Engineer: How does a minibinder grip a surface where charged side chains lie among aromatic and aliphatic ones? That is the problem at this largely helical site on a Sphingobacterium head-tail connector protein.

The target sequence: MDYYKNIDKICDMQVSGSDRPVRGVEYQFLSDLAAEPVTLEDFKAHCRVDYNMDDALLSRYLKAARQHLERVAQLSFGERTVRMTALSMVDNWKVMYGPVDTVTAPYTKFGKDIITNSGGTDVTIEYTTKWPIGLPEDIVVAVCRYGAGLYMVRESLVFSVNNVIQEPQKFLDEAEKMVMKYGNVTFL

The starting 90-residue binder: SETLEELAKAAAKLKKEGTKDLKKASDKELEKLARELLRLKDKLFDAAFDEDDLSDDPEDQEYFFAGLDNILSALSSIYNVVEERQKKKQ

Folding the sequences together gives this model.
Amino acid sequence: MDYYKNIDKICDMQVSGSDRPVRGVEYQFLSDLAAEPVTLEDFKAHCRVDYNMDDALLSRYLKAARQHLERVAQLSFGERTVRMTALSMVDNWKVMYGPVDTVTAPYTKFGKDIITNSGGTDVTIEYTTKWPIGLPEDIVVAVCRYGAGLYMVRESLVFSVNNVIQEPQKFLDEAEKMVMKYGNVTFL
Amino acid sequence: SETLEELAKAAAKLKKEGTKDLKKASDKELEKLARELLRLKDKLFDAAFDEDDLSDDPEDQEYFFAGLDNILSALSSIYNVVEERQKKKQ
């Protein structure tokens, strides 16, 4: 059962020094994360919420924030299984949604995200993800900050009697910047 | 009830049409638009989530995140106009 069909598509490209173009690259998550990187309890502490009435809503905001930021950084914020498919691919491809823990035979990895023998036509590569020493705290904070931004976009804060206006967009933008430093793409 | 596709399209339409002349809108019109956007956000989350699990259908996820982005962008535009008006009052 595929939980996700196609979550990202990469533009076709020619690779300098290769006889083969890169074409039709798509990524799918075959499973959701084994665990959310931020607990509801920690998120509530971040937002200074000490009641349980909004727990379902806050959990949804955390999940939305995590999935959004994963796409922004092109990383997996925990353990899952990812499938990459391509019509045409080169060797030593830097896959998205790492860090790669294991890759399904006959493929082999180098470092956190390079699949050494990725080249071919009609390629299907499946890999698991894991952060060897745990998810960086900056990413945890970013998920909290983005989720807090979603929570702060309540109508009463914009036009309340107290006129307390907070700019939720600032929290959203800062969270995206925090995860981009871990981002996948430095070279093609 | 409304589908994610219908909600995402409503969000795109509301952003495009609702924010076209925000500087000419009254404070009451800005508040009405903001409340409408926030209701749409609630509906979007309700349609996309089964308890705290976002739908695992990729098409649903695309509609959800596109809809959310349009809602947040429109709210940001409203905030900017309100902030500008508060500066002029002082």

Analyst: The structures and binding effects are all computed estimates, and none has been tested experimentally.

Engineer: The first trial combines the binder changes Lys41Met, Asp56Thr, Glu62Asp and Tyr79Met. What happens?

Analyst: Predicted binding is stronger. In helix 2, Met41 replaces hydrogen bonds to the target's Tyr61 and Leu150 backbone with packing against those residues. Loop residue 56 leaves target Tyr3. In helix 3, Asp62 gains a salt bridge to target Arg71, and residue 79 moves from target Ile165 and Glu167 to Leu157 and Pro168. Nonpolar packing and charge pairing may both help, but the binder also shifts, and no single change can take credit. This becomes the parent sequence, on which trials build until it is bettered.

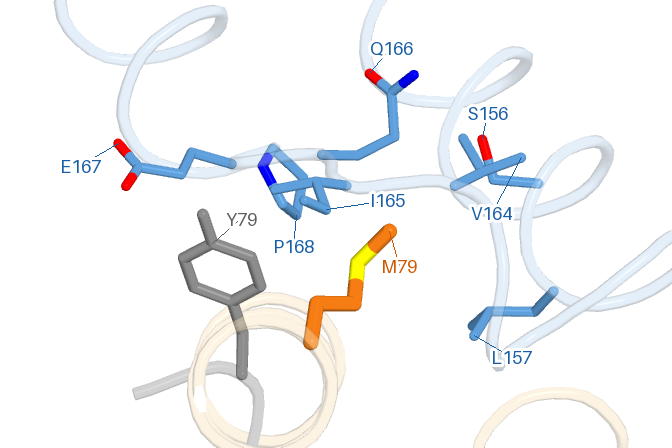
Tyr79Met near target Leu157, Ile165, Glu167 and Pro168, with the old side chain gray, the new one orange and target residues blue. The close-ups each come from a single predicted structure, whose polar contacts are dashed; the description keeps to bonds found in a majority of the models.

Engineer: What about Phe49Tyr, in the loop after helix 2?

Analyst: It is predicted to diminish binding. The ring stays against target Arg60 and Lys63, adding contact with Ala64 and a hydrogen bond to Gln67. However, binder Gln61 loses its own bond to Gln67, and binder Glu51 its backbone bond to Arg60, which may offset the gains.

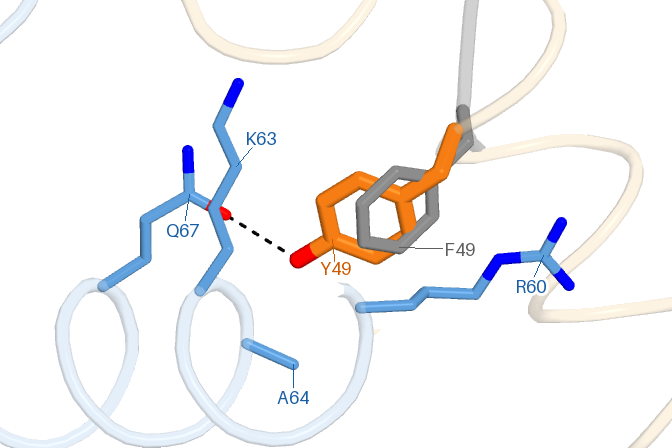
Phe49Tyr beside target Arg60, Lys63, Ala64 and Gln67.

Engineer: And Asp57Gly, further along the loop?

Analyst: Predicted binding is weaker. Aspartate only grazes target Lys5, and glycine Asn6, so direct contacts explain little. Glycine may loosen the loop.

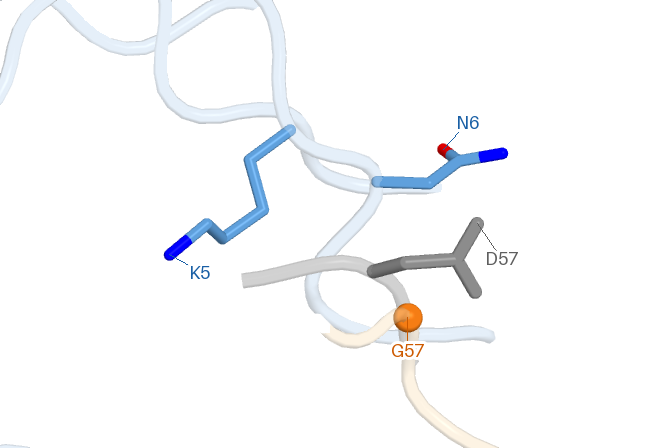
Asp57Gly near target Lys5 and Asn6.

Engineer: How do Gln61Ile and Leu72Lys fare in helix 3?

Analyst: Together they are predicted to be deleterious. Ile61 cannot keep the hydrogen bond to target Gln67. Lys72 retains leucine's contacts with target Leu150 and Leu172 and hydrogen-bonds to Tyr146, but a charge among leucines may be costly. Either change could be responsible.

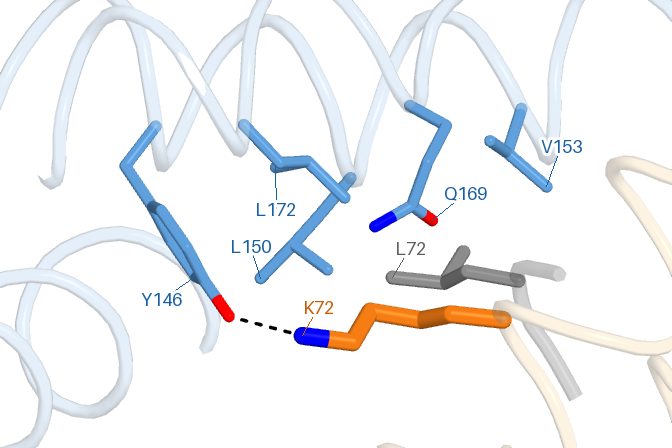
Leu72Lys among target Tyr146, Leu150 and Leu172.

Engineer: What follows from Phe45Glu with Asp69Ser?

Analyst: Predicted binding is far weaker, with no reliable placement of the binder. In the parent sequence, Phe45 in helix 2 lies against target Arg60, Tyr61 and Ala64, while Asp69 only brushes target Gln169. Swapping that ring for a charge is the likelier cause, though it is not isolated.

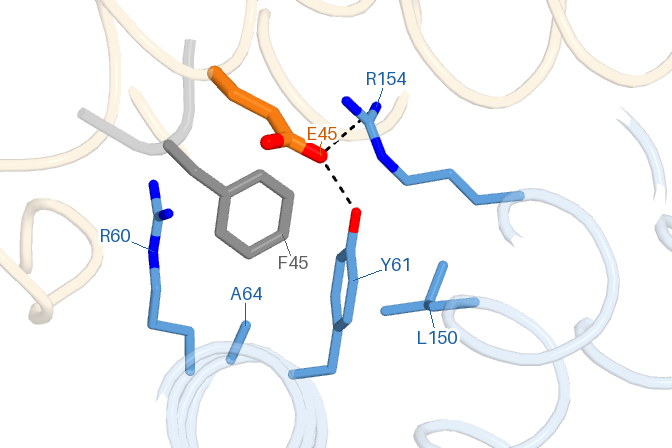
Phe45Glu beside target Arg60, Tyr61 and Ala64.

Engineer: And Phe45Tyr with Phe49Val?

Analyst: They are predicted to diminish binding greatly, leaving the bound arrangement uncertain. Both original rings rest on target Arg60. An added hydroxyl may fit poorly, or valine may cover too little surface.

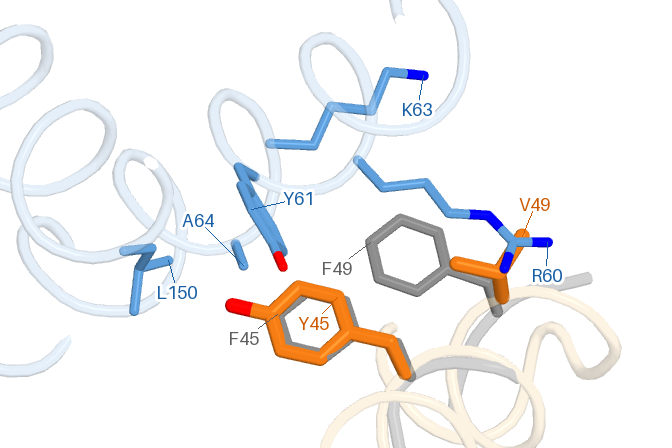
Phe45Tyr and Phe49Val, overlaid on the earlier design's pose, near target Arg60, Tyr61 and Lys63.

Engineer: What of Phe49Tyr, Leu54Phe, Gln61Ile and Leu72Glu together?

Analyst: The set is predicted to be strongly deleterious, and no dependable complex emerges. It alters binder Leu54 and Gln61, which both meet target Gln67, and puts a carboxylate where leucine meets target Leu150 and Leu172. That charge is a plausible liability, but the effects cannot be separated.

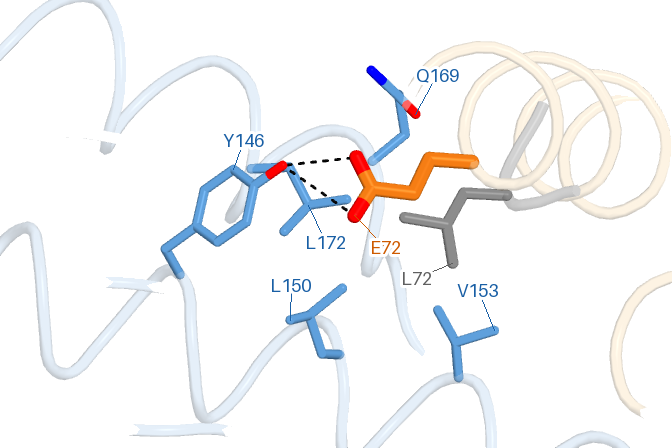
Leu72Glu among target Tyr146, Leu150 and Leu172.

Engineer: What does Thr56Trp do in the loop?

Analyst: Predicted binding is weaker. Threonine skims target Lys5 and Asn6, whereas tryptophan settles against Phe29 and Gln67. Binder Ser76 meanwhile loses target Pro168, so accommodating the bulky ring may disturb the fit elsewhere.

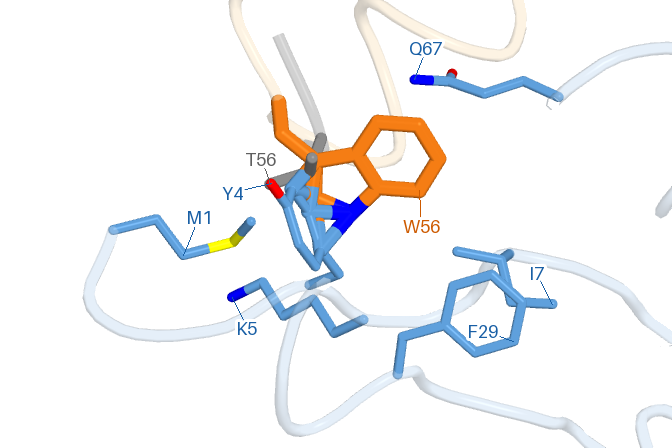
Thr56Trp near target Lys5, Phe29 and Gln67, with the old binder overlaid on the new pose.

Engineer: And Gln61Met?

Analyst: It is predicted to boost binding. Methionine trades the hydrogen bond to target Gln67 for packing against Gln67 and Phe29. A flexible nonpolar chain seems to suit this spot, even though binder Asp53 loses its salt bridge to target Lys63. Met61 joins the parent sequence.

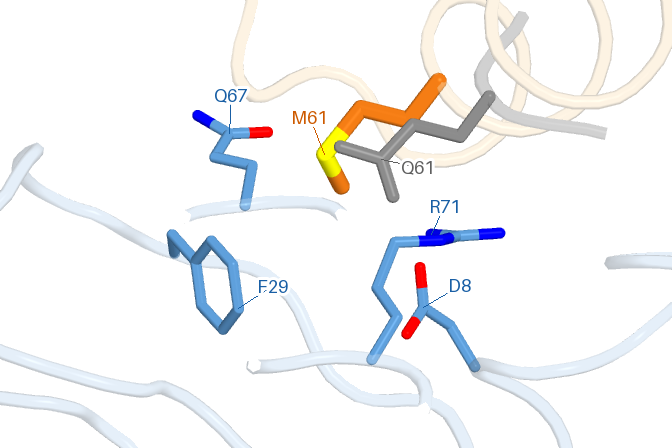
Gln61Met beside target Phe29, Gln67 and Arg71.

Engineer: How about Lys89Arg, at the end of helix 3?

Analyst: It is predicted to be neutral. Neither side chain holds a lasting contact with the target, and lysine stays.

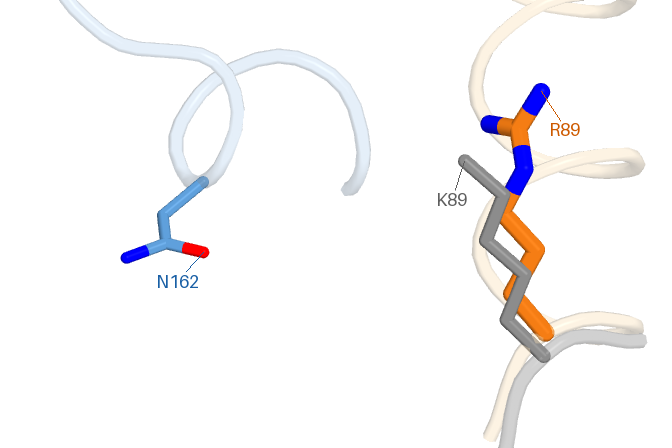
Lys89Arg with target Asn162.

Engineer: And Asp69Thr, earlier in that helix?

Analyst: This change is predicted to be deleterious. Neither residue steadily engages the target, so the contacts offer no explanation.

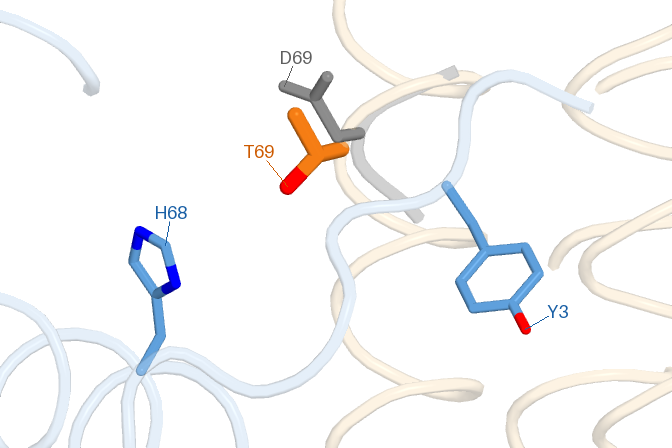
Asp69Thr with target Tyr3 and His68.

Engineer: What happens with Pro58Gln and Ser76Leu, both in helix 3?

Analyst: Predicted binding is stronger. Where proline hardly reaches the target, Gln58 hydrogen-bonds to target Asn6 and rests against Asp8. Where serine only grazes target Gln169, Leu76 packs against it and Pro168. A polar partner for the target's loop and added nonpolar surface could each contribute. Both enter the parent sequence.

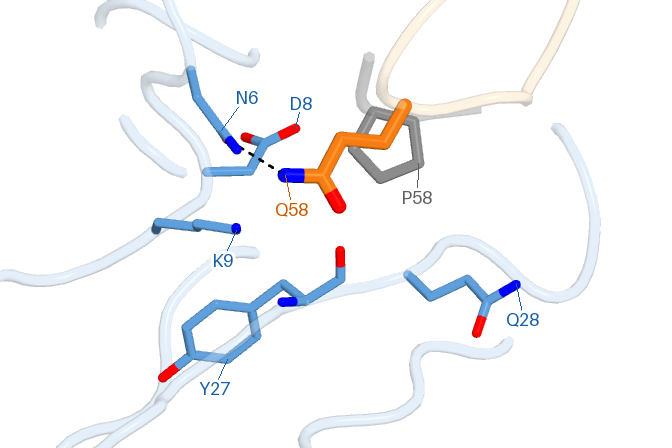
Pro58Gln near target Asn6, Asp8 and Tyr27.

Engineer: How does Phe49Tyr fare alongside Ser55Ala?

Analyst: Predicted binding is about the same. Tyr49 keeps the ring's contacts with target Arg60 and Lys63. Ala55 meets target Asp32, where serine only skims Gln67, but binder Glu51 and Asp52 lose backbone hydrogen bonds to the target. These effects may cancel, and neither change is kept.

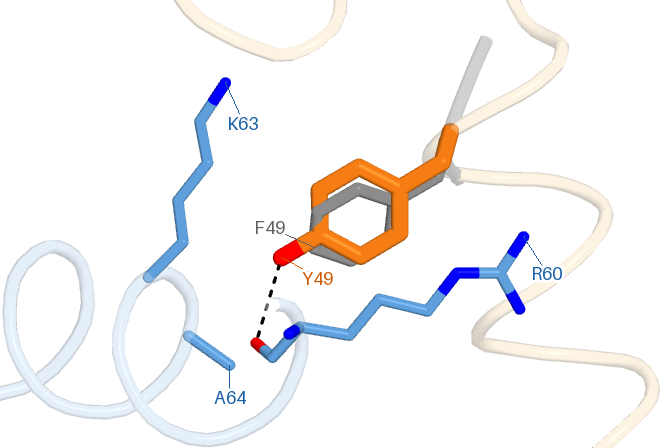
Phe49Tyr beside target Arg60, Lys63 and Ala64.

Engineer: What about Val82Ala, late in helix 3?

Analyst: It is predicted to be neutral. Alanine touches target Val161 and Val164, while valine has no stable partner. These contacts apparently add little, and Val82 stays.

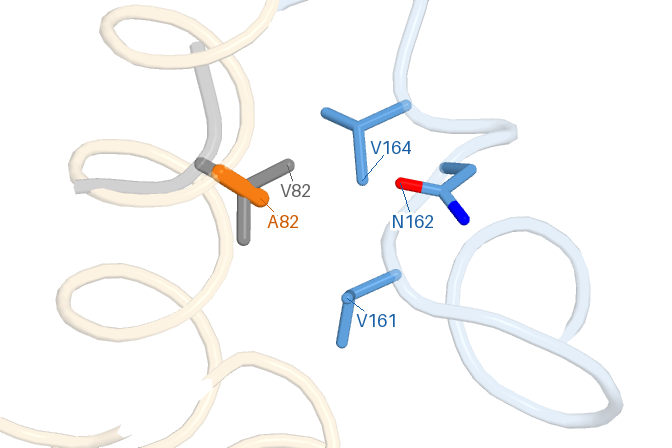
Val82Ala near target Val161, Asn162 and Val164.

Engineer: And Lys9Glu, Ala34Ser, Leu38Val and Phe45Ile together?

Analyst: They are predicted to diminish binding sharply. Residue 9, in helix 1, remains off the interface. In helix 2, Ser34 still meets target Leu157, Val38 keeps target Arg154 and adds Val158, and Ile45 has the same partners as phenylalanine. Branched isoleucine may fill that space less well than a flat ring, and the binder's loop loses backbone bonds to the target, but no single cause is established.

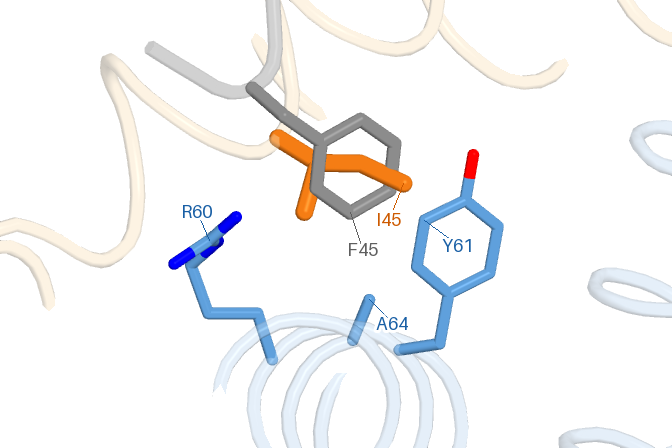
Phe45Ile beside target Arg60, Tyr61 and Ala64.

Engineer: What comes of Asp27Glu, Phe45Tyr, Asp46Ser and Ala66Thr?

Analyst: Predicted binding is far weaker, and the binder's position is unresolved. Serine cannot reproduce Asp46's salt bridge to target Arg60, and Tyr45 alters the ring beside it. Ala66 originally touches target Tyr3, while Asp27 has no steady partner. Disruption around Arg60 is a reasonable guess.

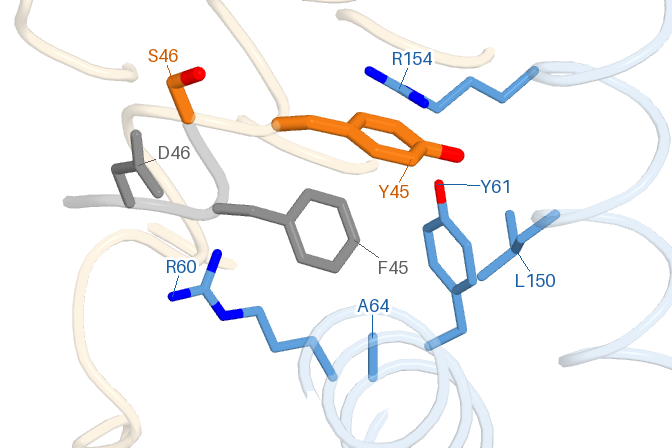
Phe45Tyr and Asp46Ser near target Arg60, Tyr61 and Ala64.

Engineer: And Phe49Tyr with Ser73Ala?

Analyst: The pair is predicted to be neutral and is not kept. Residue 73, in helix 3, has no lasting target contact either way. Tyr49 gains a hydrogen bond to target Gln67, perhaps offset by the loop's lost backbone bonds to target Arg60 and Lys63.

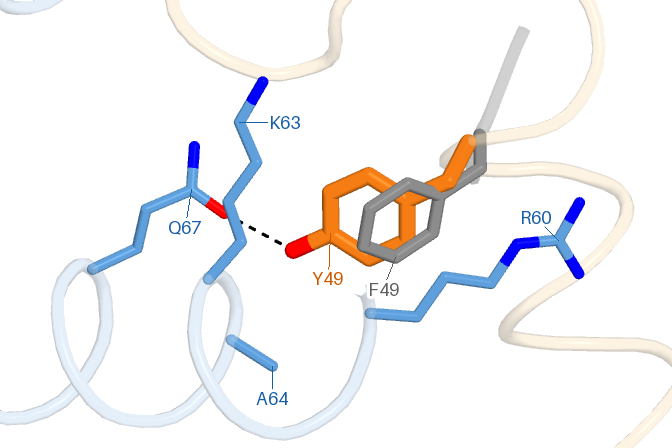
Phe49Tyr beside target Arg60, Lys63, Ala64 and Gln67.

Engineer: Which design is best overall?

Analyst: The one carrying Lys41Met, Asp56Thr, Pro58Gln, Gln61Met, Glu62Asp, Ser76Leu and Tyr79Met. Its predicted binding is far stronger than the starting binder's, and its interface is modelled with confidence.

Its sequence: SETLEELAKAAAKLKKEGTKDLKKASDKELEKLARELLRLMDKLFDAAFDEDDLSTDQEDMDYFFAGLDNILSALLSIMNVVEERQKKKQ

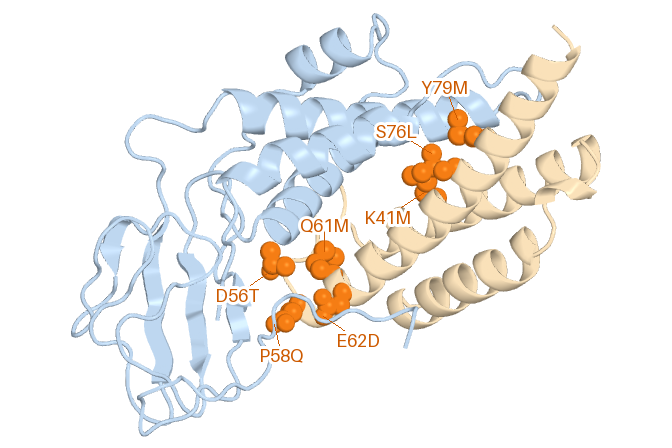
The final complex, with the target pale blue, the binder pale orange and side chains that differ from the start as orange spheres.

Engineer: So what does this target want from a binder?

Analyst: The predictions favor nonpolar packing bordered by matched polar groups. Binder Phe45, Phe49, Phe64 and Phe65 cover the target helix from Arg60 to Arg71, with flexible Met61 against target Gln67. Binder Met41, Leu72, Leu76 and Met79 supply aliphatic surface for target Tyr61, Leu150, Pro168 and Leu157. Around them, binder Asp42, Asp46 and Asp62 pair with target Arg154, Arg60 and Arg71, respectively, and Gln58 bonds to target Asn6. Among the retained changes, only Gln61Met is assessed alone.

The predictions argue against charge at binder position 72 and against replacing Phe45, although those changes always come with others. They also disfavor tryptophan at 56, glycine at 57 and threonine at 69. Tyrosine at 49 brings no predicted gain in any trial, even when it adds a hydrogen bond, so phenylalanine remains the favored choice there.